# Editing a minibinder against cyclic pyranopterin monophosphate synthase

A leucine projects from a helix of cyclic pyranopterin monophosphate synthase, an oily side chain between isoleucines and basic residues. A 65-residue helical minibinder is modelled against this surface.

Target: MKRFHHLDSSGKARMVDTSGKKATSRRAVAEAVVRVGPEISRLLREKCAVEKGNVLETARIAGILGAKRTPDIIPLCHSLPLDHVDVQCKLEGRDVRIKGTAKTSAKTGVEMEALVAVSVAALTVYDMCKSAGKEIEILSVRLLEKSGGKSGTWKRE

Starting binder: GKEEDLEFFREGMELVKEVTKDMSPENRKEVVDRGVDILYSMLGWDKNPELMKRAEKIVKEVMNQ

In silico complex, binder last:
Amino acid sequence: MKRFHHLDSSGKARMVDTSGKKATSRRAVAEAVVRVGPEISRLLREKCAVEKGNVLETARIAGILGAKRTPDIIPLCHSLPLDHVDVQCKLEGRDVRIKGTAKTSAKTGVEMEALVAVSVAALTVYDMCKSAGKEIEILSVRLLEKSGGKSGTWKRE
Amino acid sequence: GKEEDLEFFREGMELVKEVTKDMSPENRKEVVDRGVDILYSMLGWDKNPELMKRAEKIVKEVMNQ
């Protein structure tokens, strides 16, 4: 029977104890989708053709840096030195699709780092675009894949 | 501590440099300025002029390599 790992036997919050685990290669991929709508997407397309990166590259920077600060955002997460973090932002129609990848050698997985990366990037797109449209929506933030550790590889269908 | 924060800032500026390397000068300036603002905010430096002055030295060092 599965249980919430961040609660002790009395139900109080705690960090997960990993002292008995071995470090293994860990990888996670997450995704966020931001609906920016037709006006913002048109503006991004025009600027992306000439000034490609101002919104999307700023969001990429923010997401990567945010992932490196995951314990400051999600306090029960262990601090992990990350071997690799990348964020890719792509305009697809009226949506900005954001893919975050995190990798390290660690005793715990890096799914939270990937999720934080795309979440911070998504909020950065929202913040930078909000003056041009009122109905921006973060449609989803999802883990797509994780690998490493004893549970093996998991992928979303 | 202060040394860890300065290291994070320098790493962040190296990222900004890499991300912006192929941009036009106008676009590069805008994204670099936003990257610096992000780093200042994450470190709580946006309210400390002395730390911002040190940070400007790091920006010049990284961006002029």

Every structure and outcome here comes from computation, and none from an experiment. Each round edits the template, the best design so far. Target residues are marked as such; all others are the binder's.

## Round 1: R to N at position 34

R34, on the second helix, rests against target T58 and M128. What does a short amide do here?

Prediction: The edit is expected to enhance affinity greatly and enters the template. N34 packs against target T58 and hydrogen-bonds to it and to the target K52 backbone. These bonds probably outweigh the loss of N27's contact with target N54.

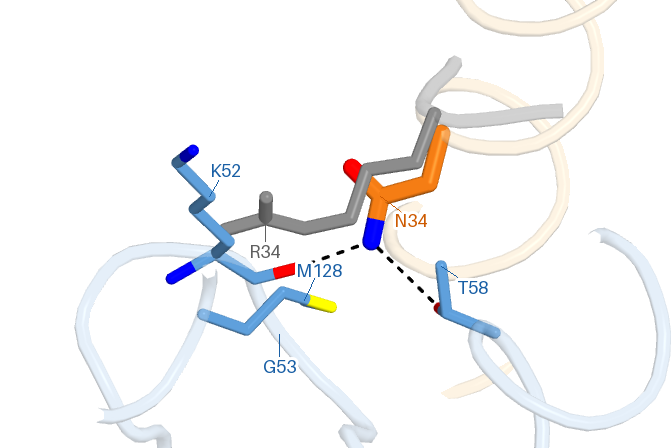
R to N at position 34, old side chain gray and new orange, with target K52, G53, T58 and M128 in blue. Only one of the repeated predictions is pictured each time, with dashes for its possible hydrogen bonds; some don't hold up in repeat predictions, and the text doesn't count them.

## Round 2: G to V at position 12, V to W at 19, M to T at 23

G12 grazes target L65, V19 meets target E57 and I61, and M23 touches target E57. How do these replacements fare?

Prediction: This is a far poorer predicted binder. No reliable pose emerges. Tryptophan or valine may crowd the interface, but no edit is isolated.

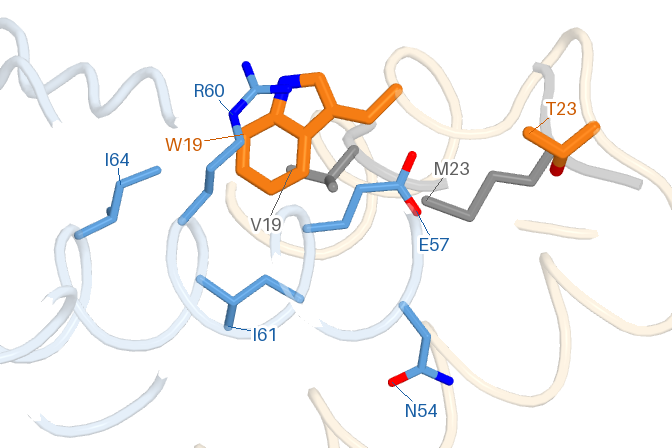
V to W at position 19 and M to T at 23, near target E57, R60 and I61.

## Round 3: N to L at position 34, D to A at 37, A to G at 55

N34 hydrogen-bonds to target K52 and T58; D37 and A55 lack lasting contacts. What follows from changing all three?

Prediction: Together they are expected to reduce affinity. L34 still touches target T58, but the hydrogen bonds vanish and I38 leaves target A62. Those losses are plausible causes, though the other edits may contribute.

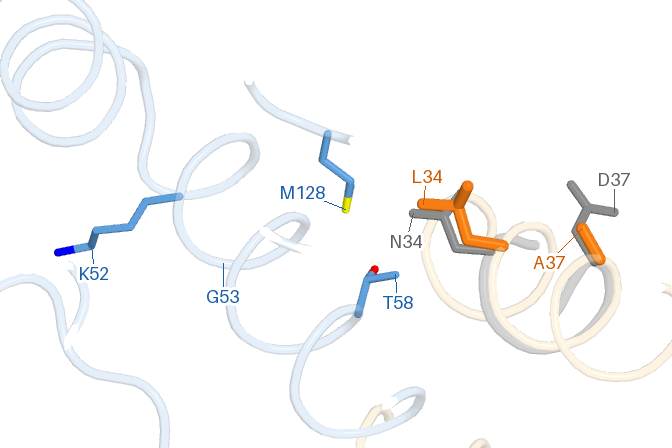
N to L at position 34 and D to A at 37, with target K52, T58 and M128.

## Round 4: E to K at position 7

E7 has no stable target partner. Does reversing its charge matter?

Prediction: Expected affinity is essentially unchanged, so the template stays. K7 also finds no partner, which probably explains the indifference.

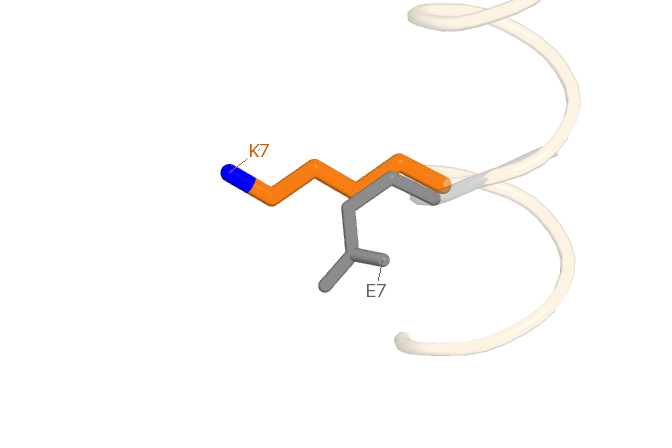
E to K at position 7, with no target residue close enough to draw.

## Round 5: V to I at position 16, N to L at 27

V16 touches target I61, while N27 now has no persistent contact. What does extra hydrocarbon do?

Prediction: The pair gives a better predicted binder, and both edits carry forward. I16 keeps the same partner, and L27 lies across target V50, G53 and N54. E26 also reaches target V50, and N34 hydrogen-bonds to target N54. The added packing likely helps, although neither edit is tested alone.

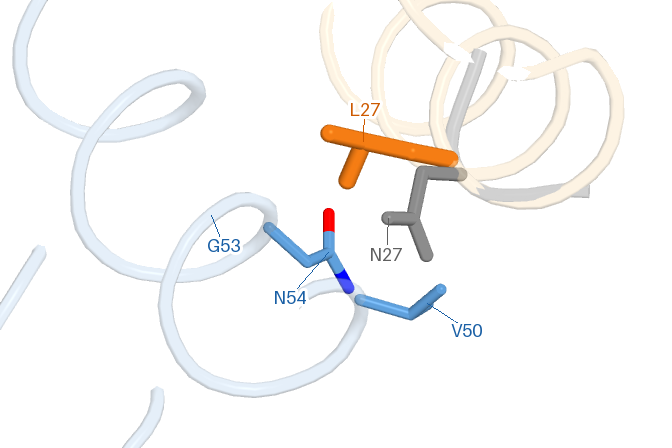
N to L at position 27, beside target V50, G53 and N54.

## Round 6: P to E at position 25, Y to F at 40, A to G at 55

P25, Y40 and A55 make no steady contact with the target. Can editing them matter?

Prediction: These edits are expected to enhance affinity, and all join the template. The new residues also lack steady contacts, so the interface does not explain the gain.

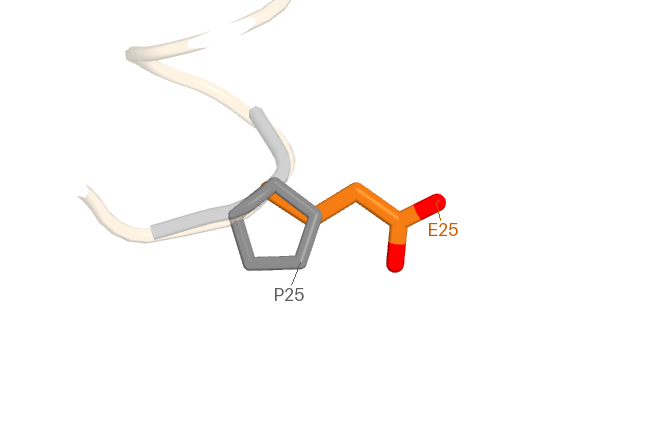
P to E at position 25, with no target residue nearby.

## Round 7: M to L at position 42, G to F at 55

M42 leans on target L65; G55 has no regular partner. How do leucine and phenylalanine compare?

Prediction: The variant is a poorer predicted binder. L42 keeps target L65 and adds packing and a backbone hydrogen bond with target R69. These contacts do not explain the decline, which could stem from either edit.

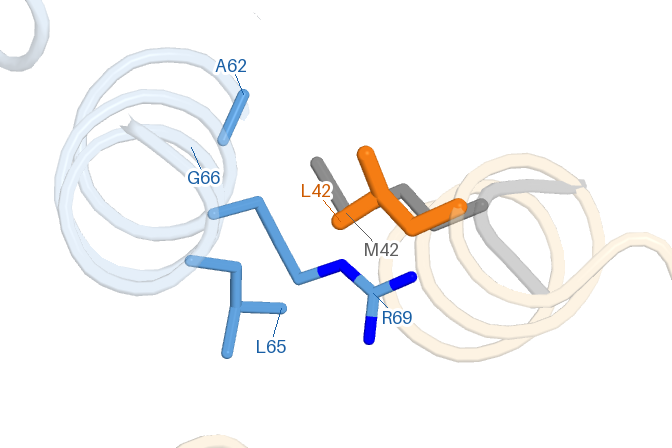
M to L at position 42, with target A62, L65, G66 and R69.

## Round 8: E to Q at position 30, N to I at 34, L to G at 39

E30 brushes target N54, N34 hydrogen-bonds to target N54 and T58, and L39 meets target L65. What is the combined effect?

Prediction: The combination is expected to reduce affinity sharply. The binder's placement becomes uncertain. Isoleucine cannot make the amide's bonds, and glycine removes packing and can loosen a helix; both may contribute.

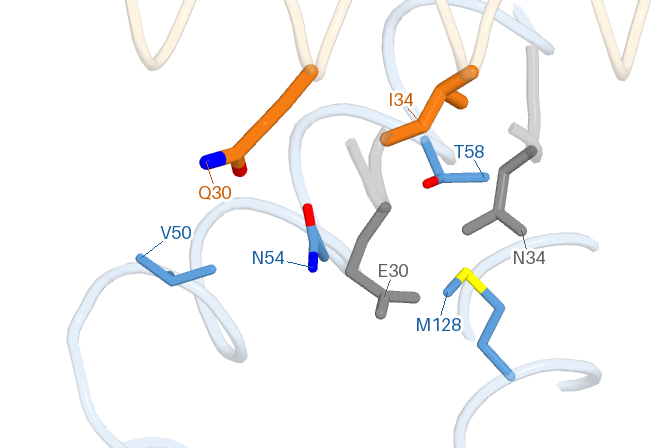
N to I at position 34 and E to Q at 30, near target N54 and T58.

## Round 9: N to Q at position 34

N34 bridges target N54 and T58. What happens with the same amide, one carbon farther out?

Prediction: Glutamine makes a poorer predicted binder. Q34 touches target T58 but loses both hydrogen bonds, although E30 gains one to target N54. Reach apparently matters as well as polarity, consistent with the longer arginine's result.

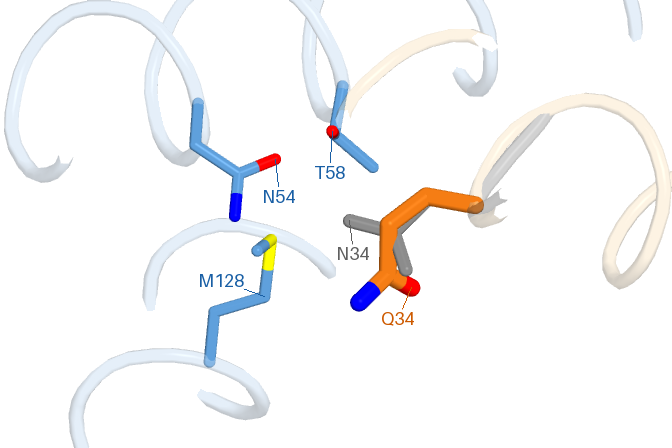
N to Q at position 34, with target N54, T58 and M128.

## Round 10: E to A at position 30

E30 only skims target N54. What does trimming it do?

Prediction: Predicted affinity holds about level, and the template keeps E30. A30 skims the same residue, suggesting that the carboxylate contributes little.

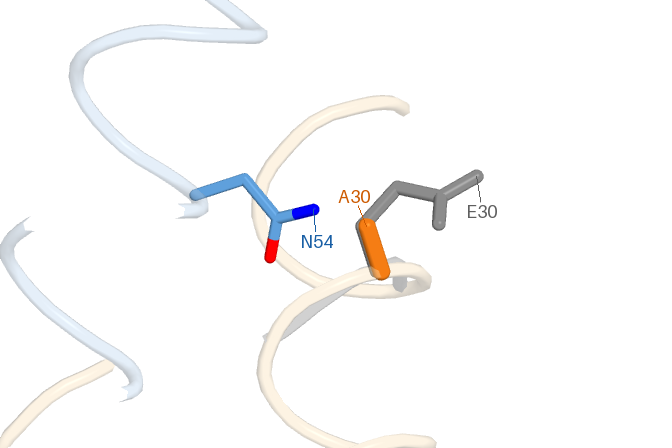
E to A at position 30, beside target N54.

## Round 11: L to E at position 27

L27 covers target V50, G53 and N54. How does a charged side chain fare there?

Prediction: Glutamate is expected to reduce affinity. E27 merely grazes target N54, and E26 loses target V50, though M42 gains target R69. The patch probably prefers hydrocarbon to a group that favors water.

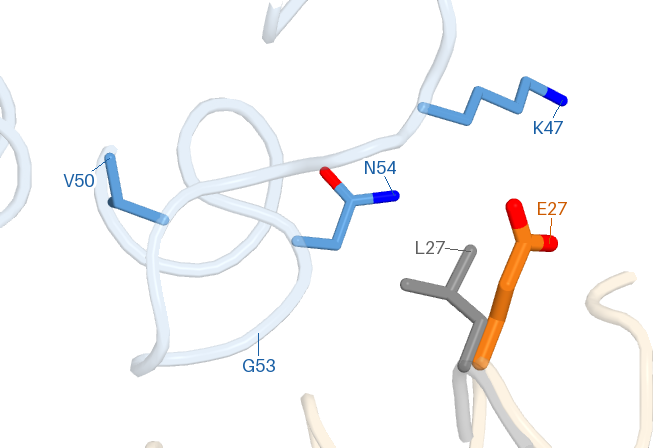
L to E at position 27, with target K47, V50, G53 and N54.

## Round 12: F to L at position 8, L to D at 15

On the first helix, F8 contacts target L65 and R69, and L15 sits among target I61, I64 and L65. What do leucine and aspartate bring?

Prediction: A much poorer predicted binder results. L8 scarcely reaches target R69, while D15 keeps target I64 and forms a salt bridge with target K68. Contacts of V19 and V31 also shift. The salt bridge seemingly cannot repay the lost hydrophobic packing.

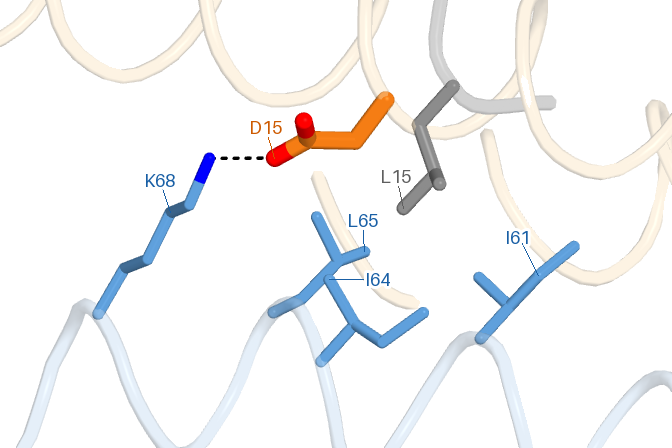
L to D at position 15, with target I61, I64, L65 and K68.

## Round 13: E to S at position 30

E30 makes glancing contact with target N54. Does a small hydroxyl change things?

Prediction: No real change in affinity is expected, and the template stands. S30 hydrogen-bonds to target N54, perhaps merely replacing a bond to water.

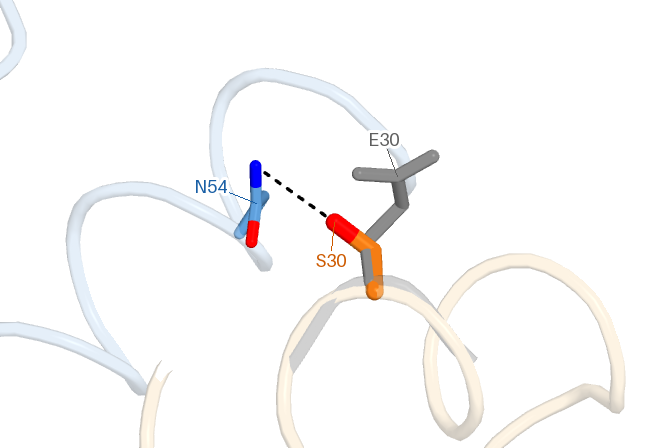
E to S at position 30, beside target N54.

## Round 14: F to V at position 8, L to N at 39

F8 and L39 both meet target L65, and F8 also meets target R69. How do valine and asparagine serve?

Prediction: They are expected to reduce affinity greatly. No dependable pose is found, possibly because both edits strip hydrophobic cover from target L65.

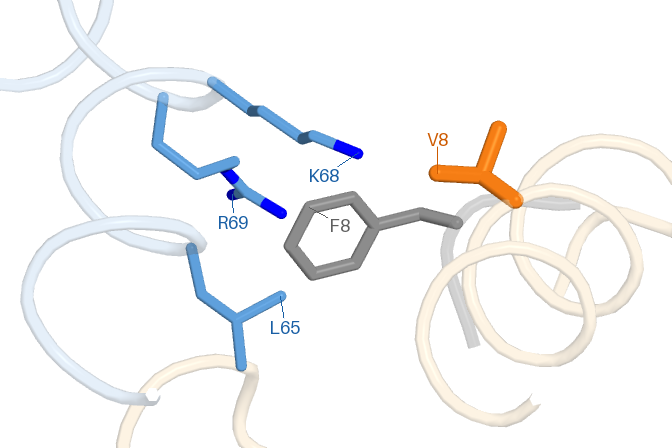
F to V at position 8, overlaid on the template's pose, with target L65, K68 and R69.

## Round 15: L to F at position 27

L27 rests on target V50, G53 and N54. What does an aromatic ring do?

Prediction: Phenylalanine yields a far poorer predicted binder. F27 retains target G53 and N54, but both it and E26 lose target V50; E30 gains a hydrogen bond to target N54. Shape seems to matter alongside hydrophobicity.

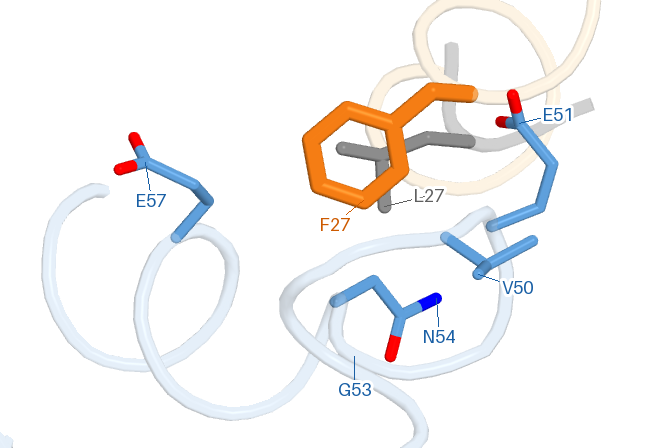
L to F at position 27, near target V50, G53 and N54.

## Round 16: F to T at position 8

F8 lies against target L65 and R69. How does a small polar residue compare?

Prediction: This single edit is expected to reduce affinity steeply. T8 holds no steady contact, although M42 picks up target R69. Threonine is probably too short to replace the ring.

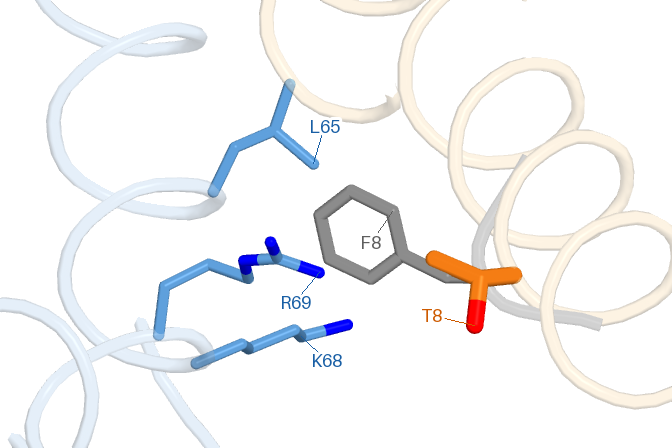
F to T at position 8, with target L65, K68 and R69.

## Round 17: F to L at position 8, V to I at 31

F8 touches target L65 and R69; V31 touches target N54 and E57. What comes of two conservative edits?

Prediction: The design is a much poorer predicted binder. L8 meets target K68 and R69 but misses target L65, while I31 keeps valine's partners. Every replacement of F8 with a reliable pose loses that leucine, suggesting a cause, though I31 may share responsibility.

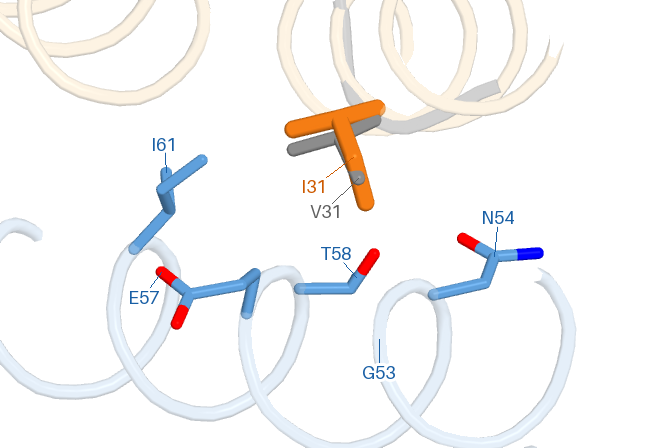
V to I at position 31, near target N54, E57 and I61.

## Round 18: E to H at position 30, I to V at 38

E30 lightly touches target N54, and I38 sits on target A62. How does this pair fare?

Prediction: The edits are expected to reduce affinity. H30 settles against target N54, which V31 loses, and V38 leaves target A62, only brushing target L65. Either loss could be responsible.

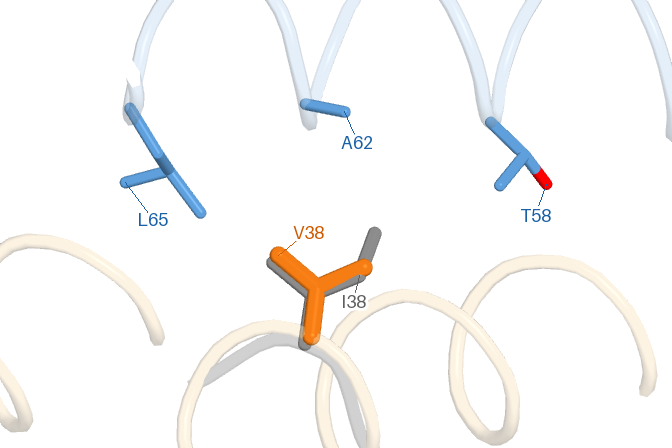
I to V at position 38, with target T58, A62 and L65.

## The final design

The best design comes from round 6 and carries N34, I16, L27, E25, F40 and G55. It is a far better predicted binder than the start, with a confidently modelled interface.

Final binder: GKEEDLEFFREGMELIKEVTKDMSEELRKEVVDNGVDILFSMLGWDKNPELMKRGEKIVKEVMNQ

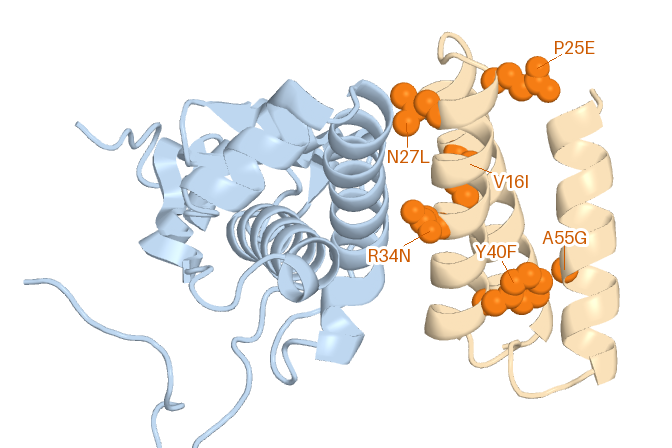
The final complex, target pale blue and binder pale orange, with side chains that differ from the start as orange spheres.

## What this target wants

The predictions favor hydrophobic cover around target I61, A62, I64 and L65, supplied by F8, L15, I16, V19, I38, L39 and M42. The clearest case is phenylalanine at position 8, spanning target L65 and R69. Evidence for the others comes from contacts and combined edits.

At the other end, they favor leucine at position 27 against target V50, and asparagine at 34 bonding to target N54 and T58. Position 30 tolerates alanine or serine, and position 7 either charge.

They disfavor shrinking F8, glutamate or phenylalanine at 27, and longer or nonpolar residues at 34. Combinations that strip hydrocarbon from 15 or 39, or add bulk at 12 and 19, also fare badly in the predictions.